User: The target is an emp24/gp25L/p24 family protein from Lachnospiraceae.

Target sequence: MDTDFYNIAFEQMNSTHSHNIDMDAGESIKVKIISKSGKISVQVYNEDDQPVYRGDDVTDAEFEIQINEKGTYRLCVSGKKAKGHVIFSRCKEEKDIKNE

Starting minibinder sequence: SKNNNIAISPIKKEKKKDGTFNARVTFYDKKGKEASIVIPQKDLEKPYEETVKVGDKTYTVKIKATKLEEDGDTYYLFKVTVDGQELRQKLR

Structure prediction before any mutation:
Amino acid sequence: MDTDFYNIAFEQMNSTHSHNIDMDAGESIKVKIISKSGKISVQVYNEDDQPVYRGDDVTDAEFEIQINEKGTYRLCVSGKKAKGHVIFSRCKEEKDIKNE
Amino acid sequence: SKNNNIAISPIKKEKKKDGTFNARVTFYDKKGKEASIVIPQKDLEKPYEETVKVGDKTYTVKIKATKLEEDGDTYYLFKVTVDGQELRQKLR
């Protein structure tokens, strides 16, 4: 079950916004990016300020970042004349039904 | 939790003139040095394991995609792993 915890829409953003979220090991951060114009960049850092994810000038994308260590993660969304939408959701560990 | 973490970027679809695509996977170290792996569409479902130099360090990268079908459309579910860090992404 996905639960949105950071949802930002913008018409013309030229700044950086960040949000901290506590995550348990085995959870995932689901990210959905809709880029309508301008440039959107997204970064995720762990509690030790080490990089986990970095997307520069990202187009439309949907992905999940696996969390291996419990801690507080910093999620950054940056724009340059950006119009679009970025949604971060918490996914609890579930087994997808996929071939083995 | 190590000083040698690298970031995984969203997988980029690079369309080719023959109607297929390449998948580009990019990695960044803490200093912003980057490296990329490019996998042709025909090779996406093969397990891919490669050492990649990013900045001054080398990392083992594993990439595998699984072909999925939903509502008559085909997608690839990518799994990218670097030293225990994992990103999963659907690519249409």

Structures and outcomes alike come from computer predictions of the interface, with nothing measured in a lab.

What happens with aspartate in place of the binder's Ser1, tyrosine in place of Leu77 and serine in place of Glu86?

Advisor: Computed binding stays about level, so the starting design is kept. Position 1 loses its hydrogen bond to target Glu69, while binder Asn3 gains one to target Gln50. Neither residue at 77 makes steady target contact. Ser86, like the glutamate, rests against target Gln66 and pairs with its backbone, a bond that needs no particular side chain.

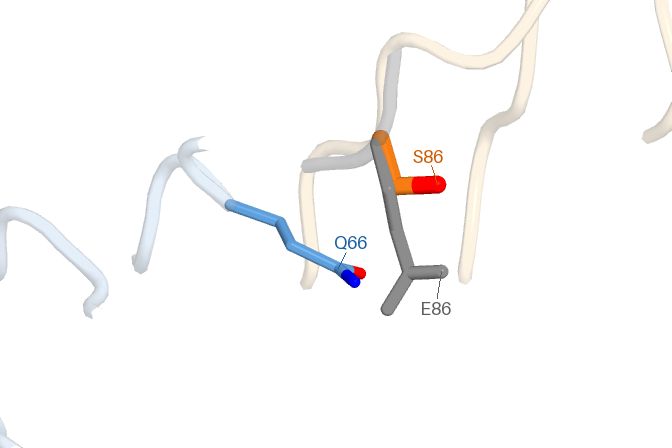
Serine (orange) in place of binder Glu86 (gray), with target Gln66 (blue). In every panel, a dashed line is a polar contact in that particular model; a bond that most other predictions lack is treated as absent in the text.

User: What about arginine in place of binder Gly32?

Advisor: This mutant comes out behind in the prediction and is dropped. Both residues only graze target Arg54, but binder Ser9 loses its hydrogen bond to the Arg54 backbone. Adding a side chain at this strand position may disturb the local fit.

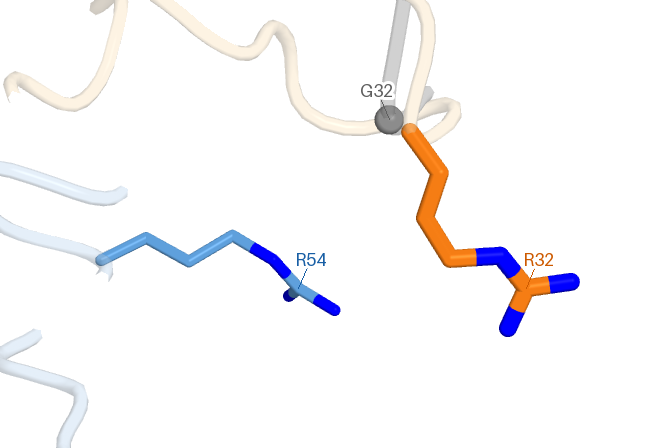
Arginine in place of binder Gly32, with target Arg54.

User: And serine in place of binder Gln89?

Advisor: Computed binding goes up, making this the best design so far. Gln89, in the binder's last strand, lies against target Phe63, whereas serine only brushes Phe63 and Glu62. Next door, binder Lys90 gains a backbone hydrogen bond with target Glu62. The smaller side chain may let the two strands pair further along.

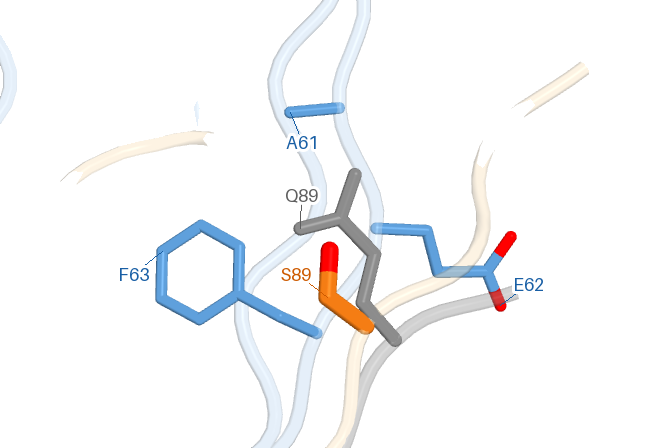
Serine in place of binder Gln89, with target Ala61, Glu62 and Phe63.

User: With Ser89 carried forward, what does phenylalanine in place of binder Arg88 do?

Advisor: It is predicted to be very harmful. Arg88 pairs backbone to backbone with target Glu64, and the mutant cannot be placed reliably on the target. Phenylalanine could make the same backbone bond, so the side chain probably matters: a flexible, positive one may suit the acidic neighbour better than an aromatic ring.

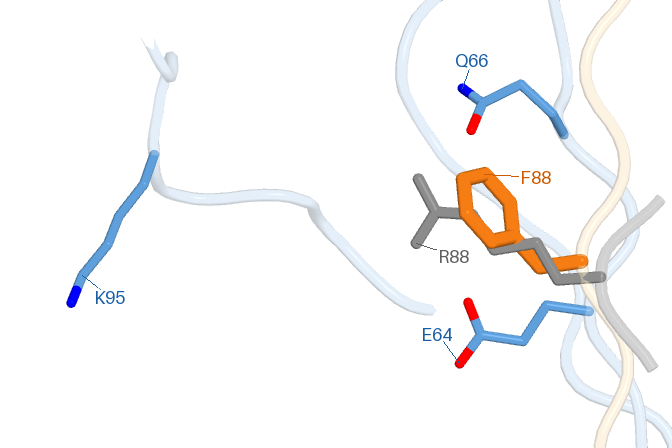
Phenylalanine in place of binder Arg88, with target Glu64, Gln66 and Lys95.

User: Suppose the binder has tryptophan in place of Tyr28, aspartate in place of Glu86 and arginine in place of Lys90.

Advisor: It is a far poorer predicted binder, with no dependable position on the target. In the best design so far, Tyr28 leans on target Arg54, Glu86 pairs with target Gln66, and Lys90 makes a backbone bond and a salt bridge with target Glu62. Each substitution keeps the chemical class while changing the shape, and this mutant alone cannot divide the blame.

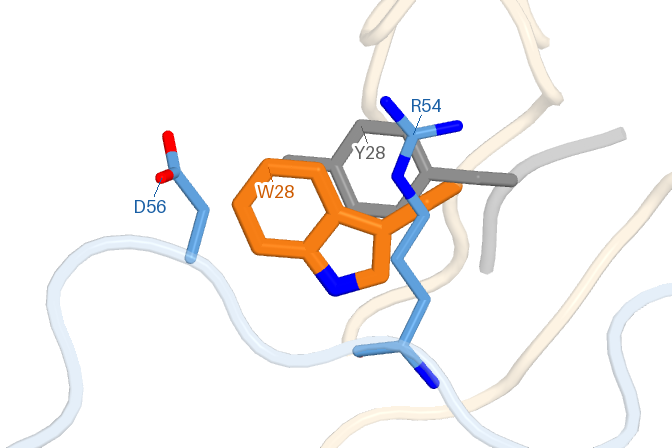
Tryptophan in place of binder Tyr28, with target Arg54 and Asp56.

User: How does alanine in place of binder Leu77 fare?

Advisor: Computed binding goes down sharply. Neither residue at this strand position has steady target contact. Elsewhere, binder Ile8 loses its backbone pairing with target Val52, and binder Lys30 loses its hydrogen bond and salt bridge to target Asp49, although Ser89 settles against target Phe63. The effect looks indirect, perhaps through the binder's own packing in this sequence.

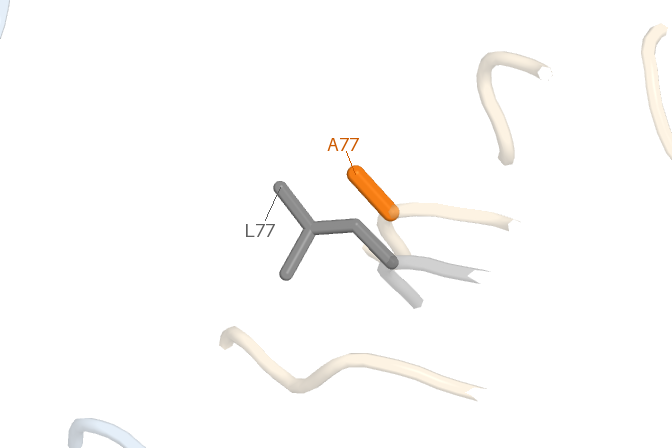
Alanine in place of binder Leu77, with no target residue near enough to draw.

User: What about alanine in place of binder Asn3, threonine in place of Ser9 and aspartate in place of Lys79?

Advisor: The mutant comes out far behind in the prediction, and its placement is uncertain. Beforehand, Asn3 only skims target Gln50, Ser9 hydrogen-bonds to the backbone of target Arg54, and Lys79 has no steady partner on the target. Position 9 is the most direct suspect, but the charge reversal at 79 could also matter.

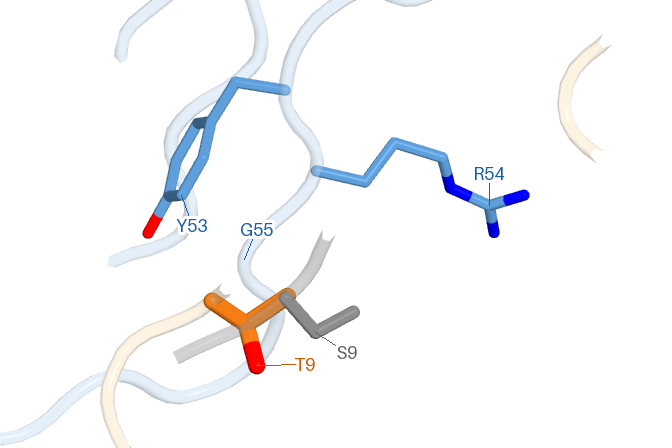
Threonine in place of binder Ser9, with target Tyr53, Arg54 and Gly55.

User: And alanine in place of binder Gly32?

Advisor: That is predicted to be very harmful. The faint contact with target Arg54 remains, and binder Lys30 loses its hydrogen bond to the backbone of target Asp49, which hardly explains so large a drop. Alanine fares worse than the much bigger arginine, so the harm does not follow bulk. The position may need glycine's backbone freedom.

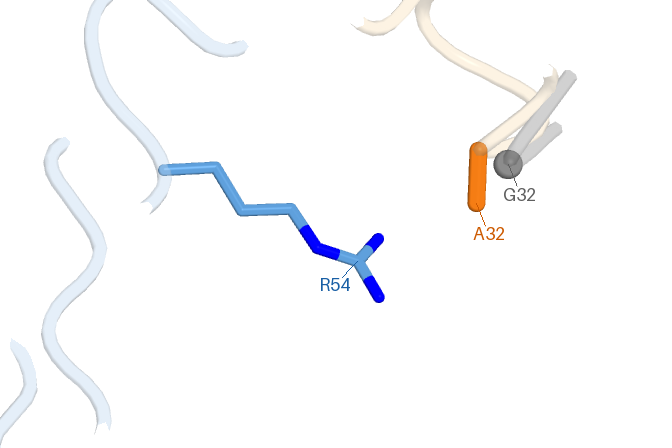
Alanine in place of binder Gly32, with target Arg54.

User: What follows from valine in place of binder Ala7, tyrosine in place of Leu87 and phenylalanine in place of Arg88?

Advisor: Computed binding goes down steeply, and no trustworthy complex emerges. Ala7 nestles against target Pro51, Tyr53 and Arg54, and Leu87 against target Tyr53 and Phe63, so larger residues could crowd both spots. However, Phe88 is very harmful by itself, so the other two substitutions cannot be judged.

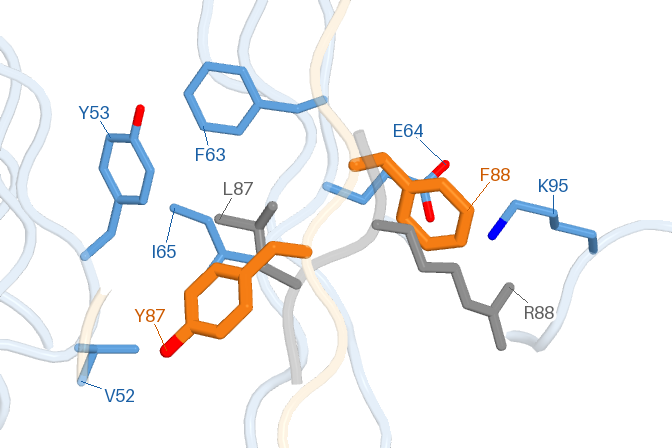
Phenylalanine and tyrosine in place of binder Arg88 and Leu87, with target residues including Tyr53, Phe63 and Glu64.

User: How about serine in place of binder Ala7, valine in place of Ser9 and alanine in place of Ile11?

Advisor: This is a much poorer predicted binder, without a reliable binding arrangement. Ser7 brings a polar group to where alanine sits against target Pro51, Tyr53 and Arg54. Val9 lacks the hydroxyl that bonds to the Arg54 backbone, while Ile11 has no steady target contact to lose. Any of the substitutions could contribute.

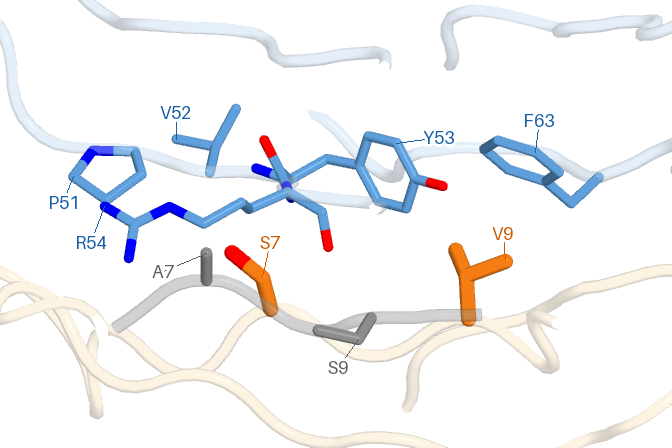
Serine and valine in place of binder Ala7 and Ser9, with target residues including Pro51, Tyr53 and Arg54.

User: What does threonine in place of binder Ser9 do alone?

Advisor: It comes out far behind in the prediction. Serine bonds from its loop to the backbone of target Arg54, but with threonine the binder has no convincing placement. Since threonine keeps a hydroxyl, the likely trouble is its branching near the backbone, which valine shares. This substitution could by itself account for the earlier triple mutant containing it.

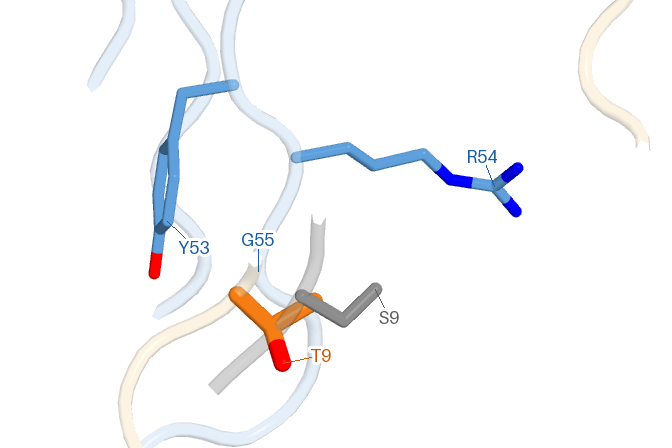
Threonine in place of binder Ser9, with target Tyr53, Arg54 and Gly55.

User: And arginine in place of binder Lys90 alone?

Advisor: Computed binding goes down a long way. Lysine lies along target Glu62, forming a backbone bond and a salt bridge, while arginine scarcely reaches it. Binder Lys30 also loses its links to target Asp49. Positive charge is apparently not enough, and arginine's broad tip may fit poorly here.

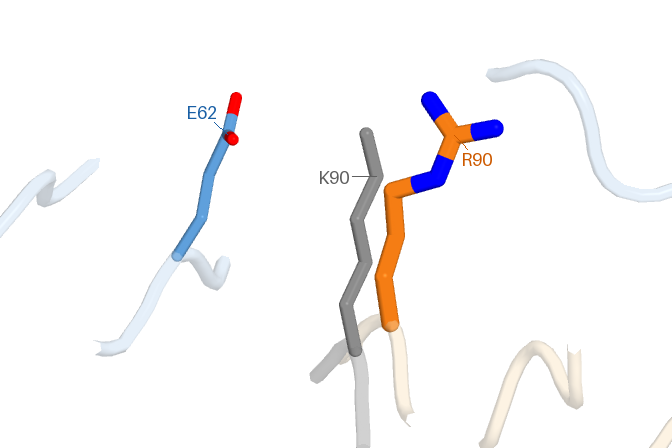
Arginine in place of binder Lys90, with target Glu62.

User: What about glutamine in place of binder Arg92?

Advisor: It is predicted to be very harmful, leaving the complex ill defined. Arg92, at the binder's C-terminus, has only slight contact with target Glu62, so the contacts do not explain the size of the effect. Longer-range attraction to that acidic residue may play a part.

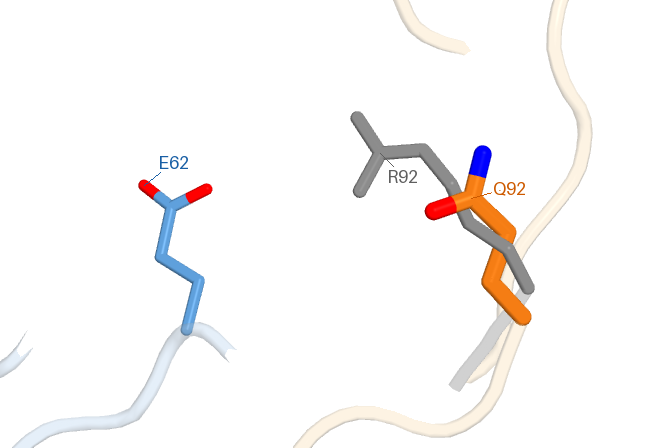
Glutamine in place of binder Arg92, laid onto the earlier design's pose, with target Glu62.

User: How does alanine in place of binder Lys30 compare?

Advisor: It is predicted to be harmless but no improvement, so Lys30 stays. Alanine still rests on target Pro51, while giving up the hydrogen bond and salt bridge to target Asp49. Binder Gln85 trades its contacts with target Val52 for a bond to the backbone of target Gln66. The Asp49 links thus seem dispensable, and their loss in earlier mutants is probably a symptom rather than the cause.

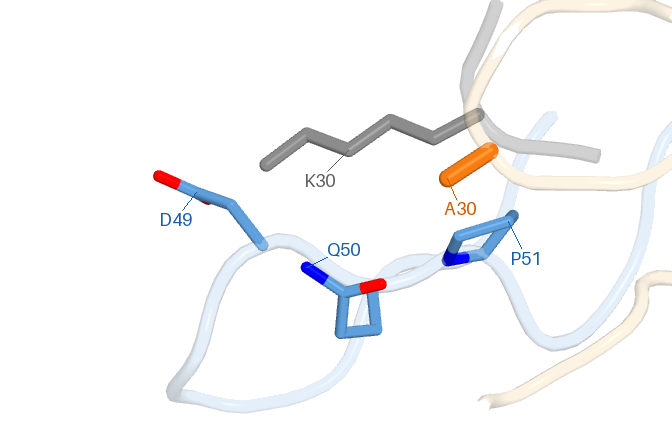
Alanine in place of binder Lys30, with target Asp49, Gln50 and Pro51.

User: Suppose the binder has proline in place of Asn5, glutamate in place of Asp73 and lysine in place of Leu87.

Advisor: That mutant comes out far behind in the prediction, with no settled position. Asn5 normally touches target Gln50, and Asp73 has no steady target contact. Lys87 would bring a charge to where leucine meets the rings of target Tyr53 and Phe63, and proline could constrain the loop before the binder's first strand. Neither explanation is isolated.

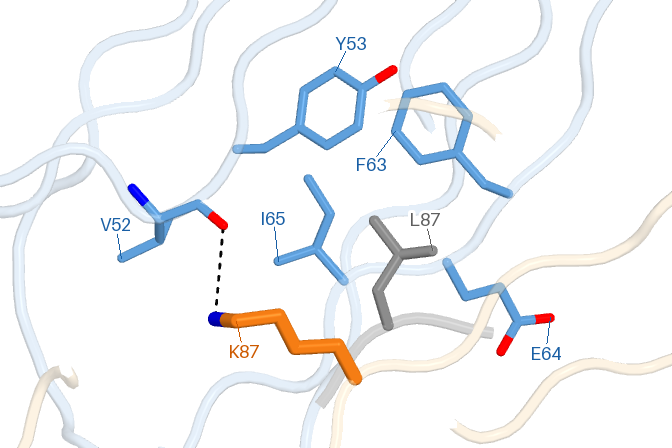
Lysine in place of binder Leu87, with target residues including Tyr53, Phe63 and Ile65.

User: What does aspartate in place of binder Glu86 do by itself?

Advisor: It gives a far poorer predicted binder that cannot be positioned with confidence. Glu86 lies against target Gln66 and pairs with its backbone. Serine keeps those contacts in the first mutant, alongside other substitutions, so shortness alone is an unlikely cause. Aspartate is a poor strand former and may upset the pairing.

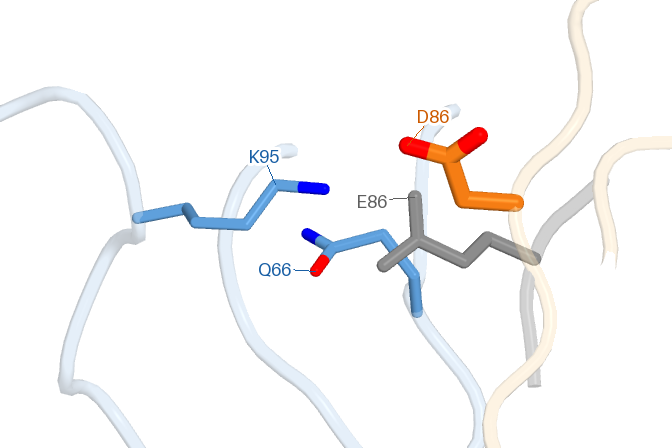
Aspartate in place of binder Glu86, laid onto the earlier design's pose, with target Gln66 and Lys95.

User: And methionine in place of binder Lys90?

Advisor: Computed binding goes down greatly, and the binder's placement becomes unreliable. Methionine is long and unbranched like lysine but cannot form the salt bridge with target Glu62. Together with the arginine result, this suggests that both lysine's charge and its shape matter.

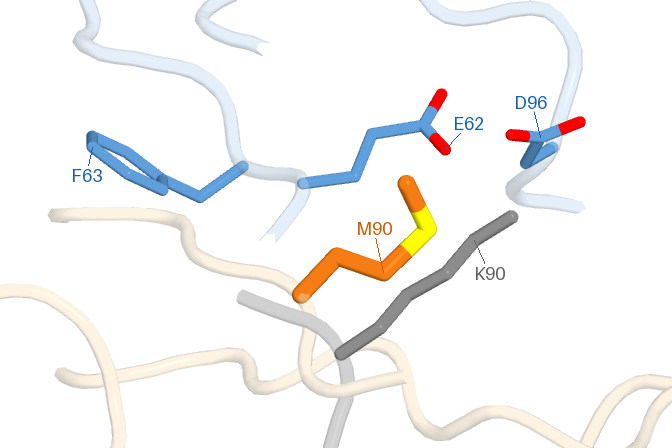
Methionine in place of binder Lys90, with target Glu62, Phe63 and Asp96.

User: What about valine in place of binder Ile6, lysine in place of Thr66 and arginine in place of Leu68?

Advisor: This mutant comes out ahead in the prediction and becomes the best design so far. Val6, like isoleucine, only brushes target Pro51 and Val52. Thr66 and Leu68 have no steady target contact, but Lys66 lies against target Glu100 and bonds to its backbone, and Arg68 grazes target Lys98. Binder Arg88 now rests on target Glu64, and binder Gln85 moves its hydrogen bond from target Val52 to Gln66. A long, positive side chain plausibly suits the target's acidic last residue, though no single substitution can take the credit.

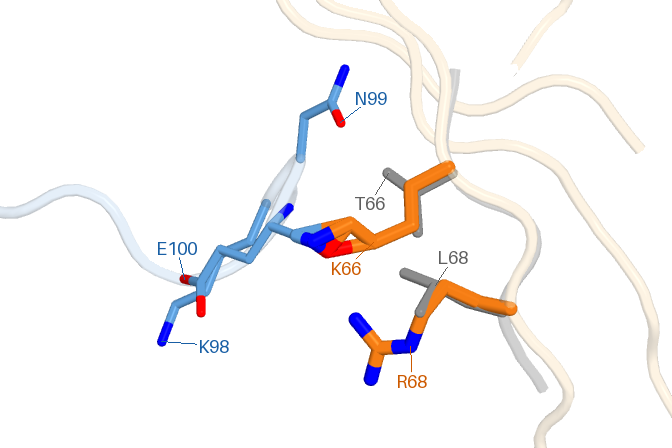
Lysine and arginine in place of binder Thr66 and Leu68, with target Lys98, Asn99 and Glu100.

User: With those three carried forward, what does alanine in place of binder Leu77 do?

Advisor: Here it is predicted to be helpful, and it is kept. Leu77 now lies against target Lys98 and bonds through its backbone to target Asn99. Alanine keeps the bond and loses the packing, so the contacts do not explain the gain. With the target's tail alongside, a smaller residue may give it room. The same substitution is very harmful when position 77 has no steady target contact, so its effect depends on the surrounding design.

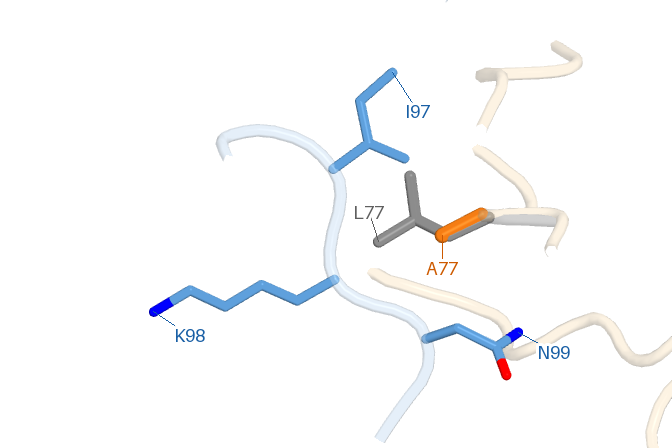
Alanine in place of binder Leu77, with target Ile97, Lys98 and Asn99.

User: Which design is best overall?

Advisor: The one carrying Val6, Lys66, Arg68, Ala77 and Ser89, a far better predicted binder than the starting design.

Final sequence: SKNNNVAISPIKKEKKKDGTFNARVTFYDKKGKEASIVIPQKDLEKPYEETVKVGDKTYTVKIKAKKREEDGDTYYAFKVTVDGQELRSKLR

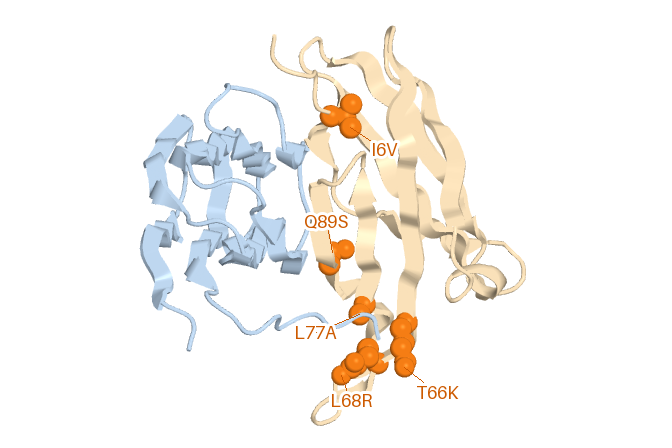
The final complex, with the target pale blue, the binder pale orange and the substituted side chains as orange spheres.

User: What does this target want from a binder?

Advisor: The predictions favor backbone pairing with two target strands. On one side, binder Ile8 pairs with target Val52 and Arg54. Around it, the favored binder has a small Ala7 against target Pro51 and Tyr53, an unbranched Ser9 bonding to the Arg54 backbone, an aromatic Tyr28 against Arg54, and glycine at 32.

On the other side, binder positions 86, 88 and 90 pair with target Gln66, Glu64 and Glu62. Here the predictions favor a nonpolar Leu87 against target Tyr53 and Phe63, a small serine at 89, and positive residues facing the target's glutamates: Arg88 for Glu64, and Lys90 and Arg92 for Glu62. They also favor engaging the target's tail at Asn99 and Glu100 through binder Lys64, Lys66, Ala77 and Lys79, with alanine at 77 helping only in the design that already reaches it.

They disfavor branching at binder position 9, a side chain at 32, aspartate at 86, phenylalanine at 88, arginine or methionine at 90, and glutamine at 92. Near the paired strands, even conservative substitutions can cost much of the predicted binding, whereas the loop salt bridge to target Asp49 appears optional.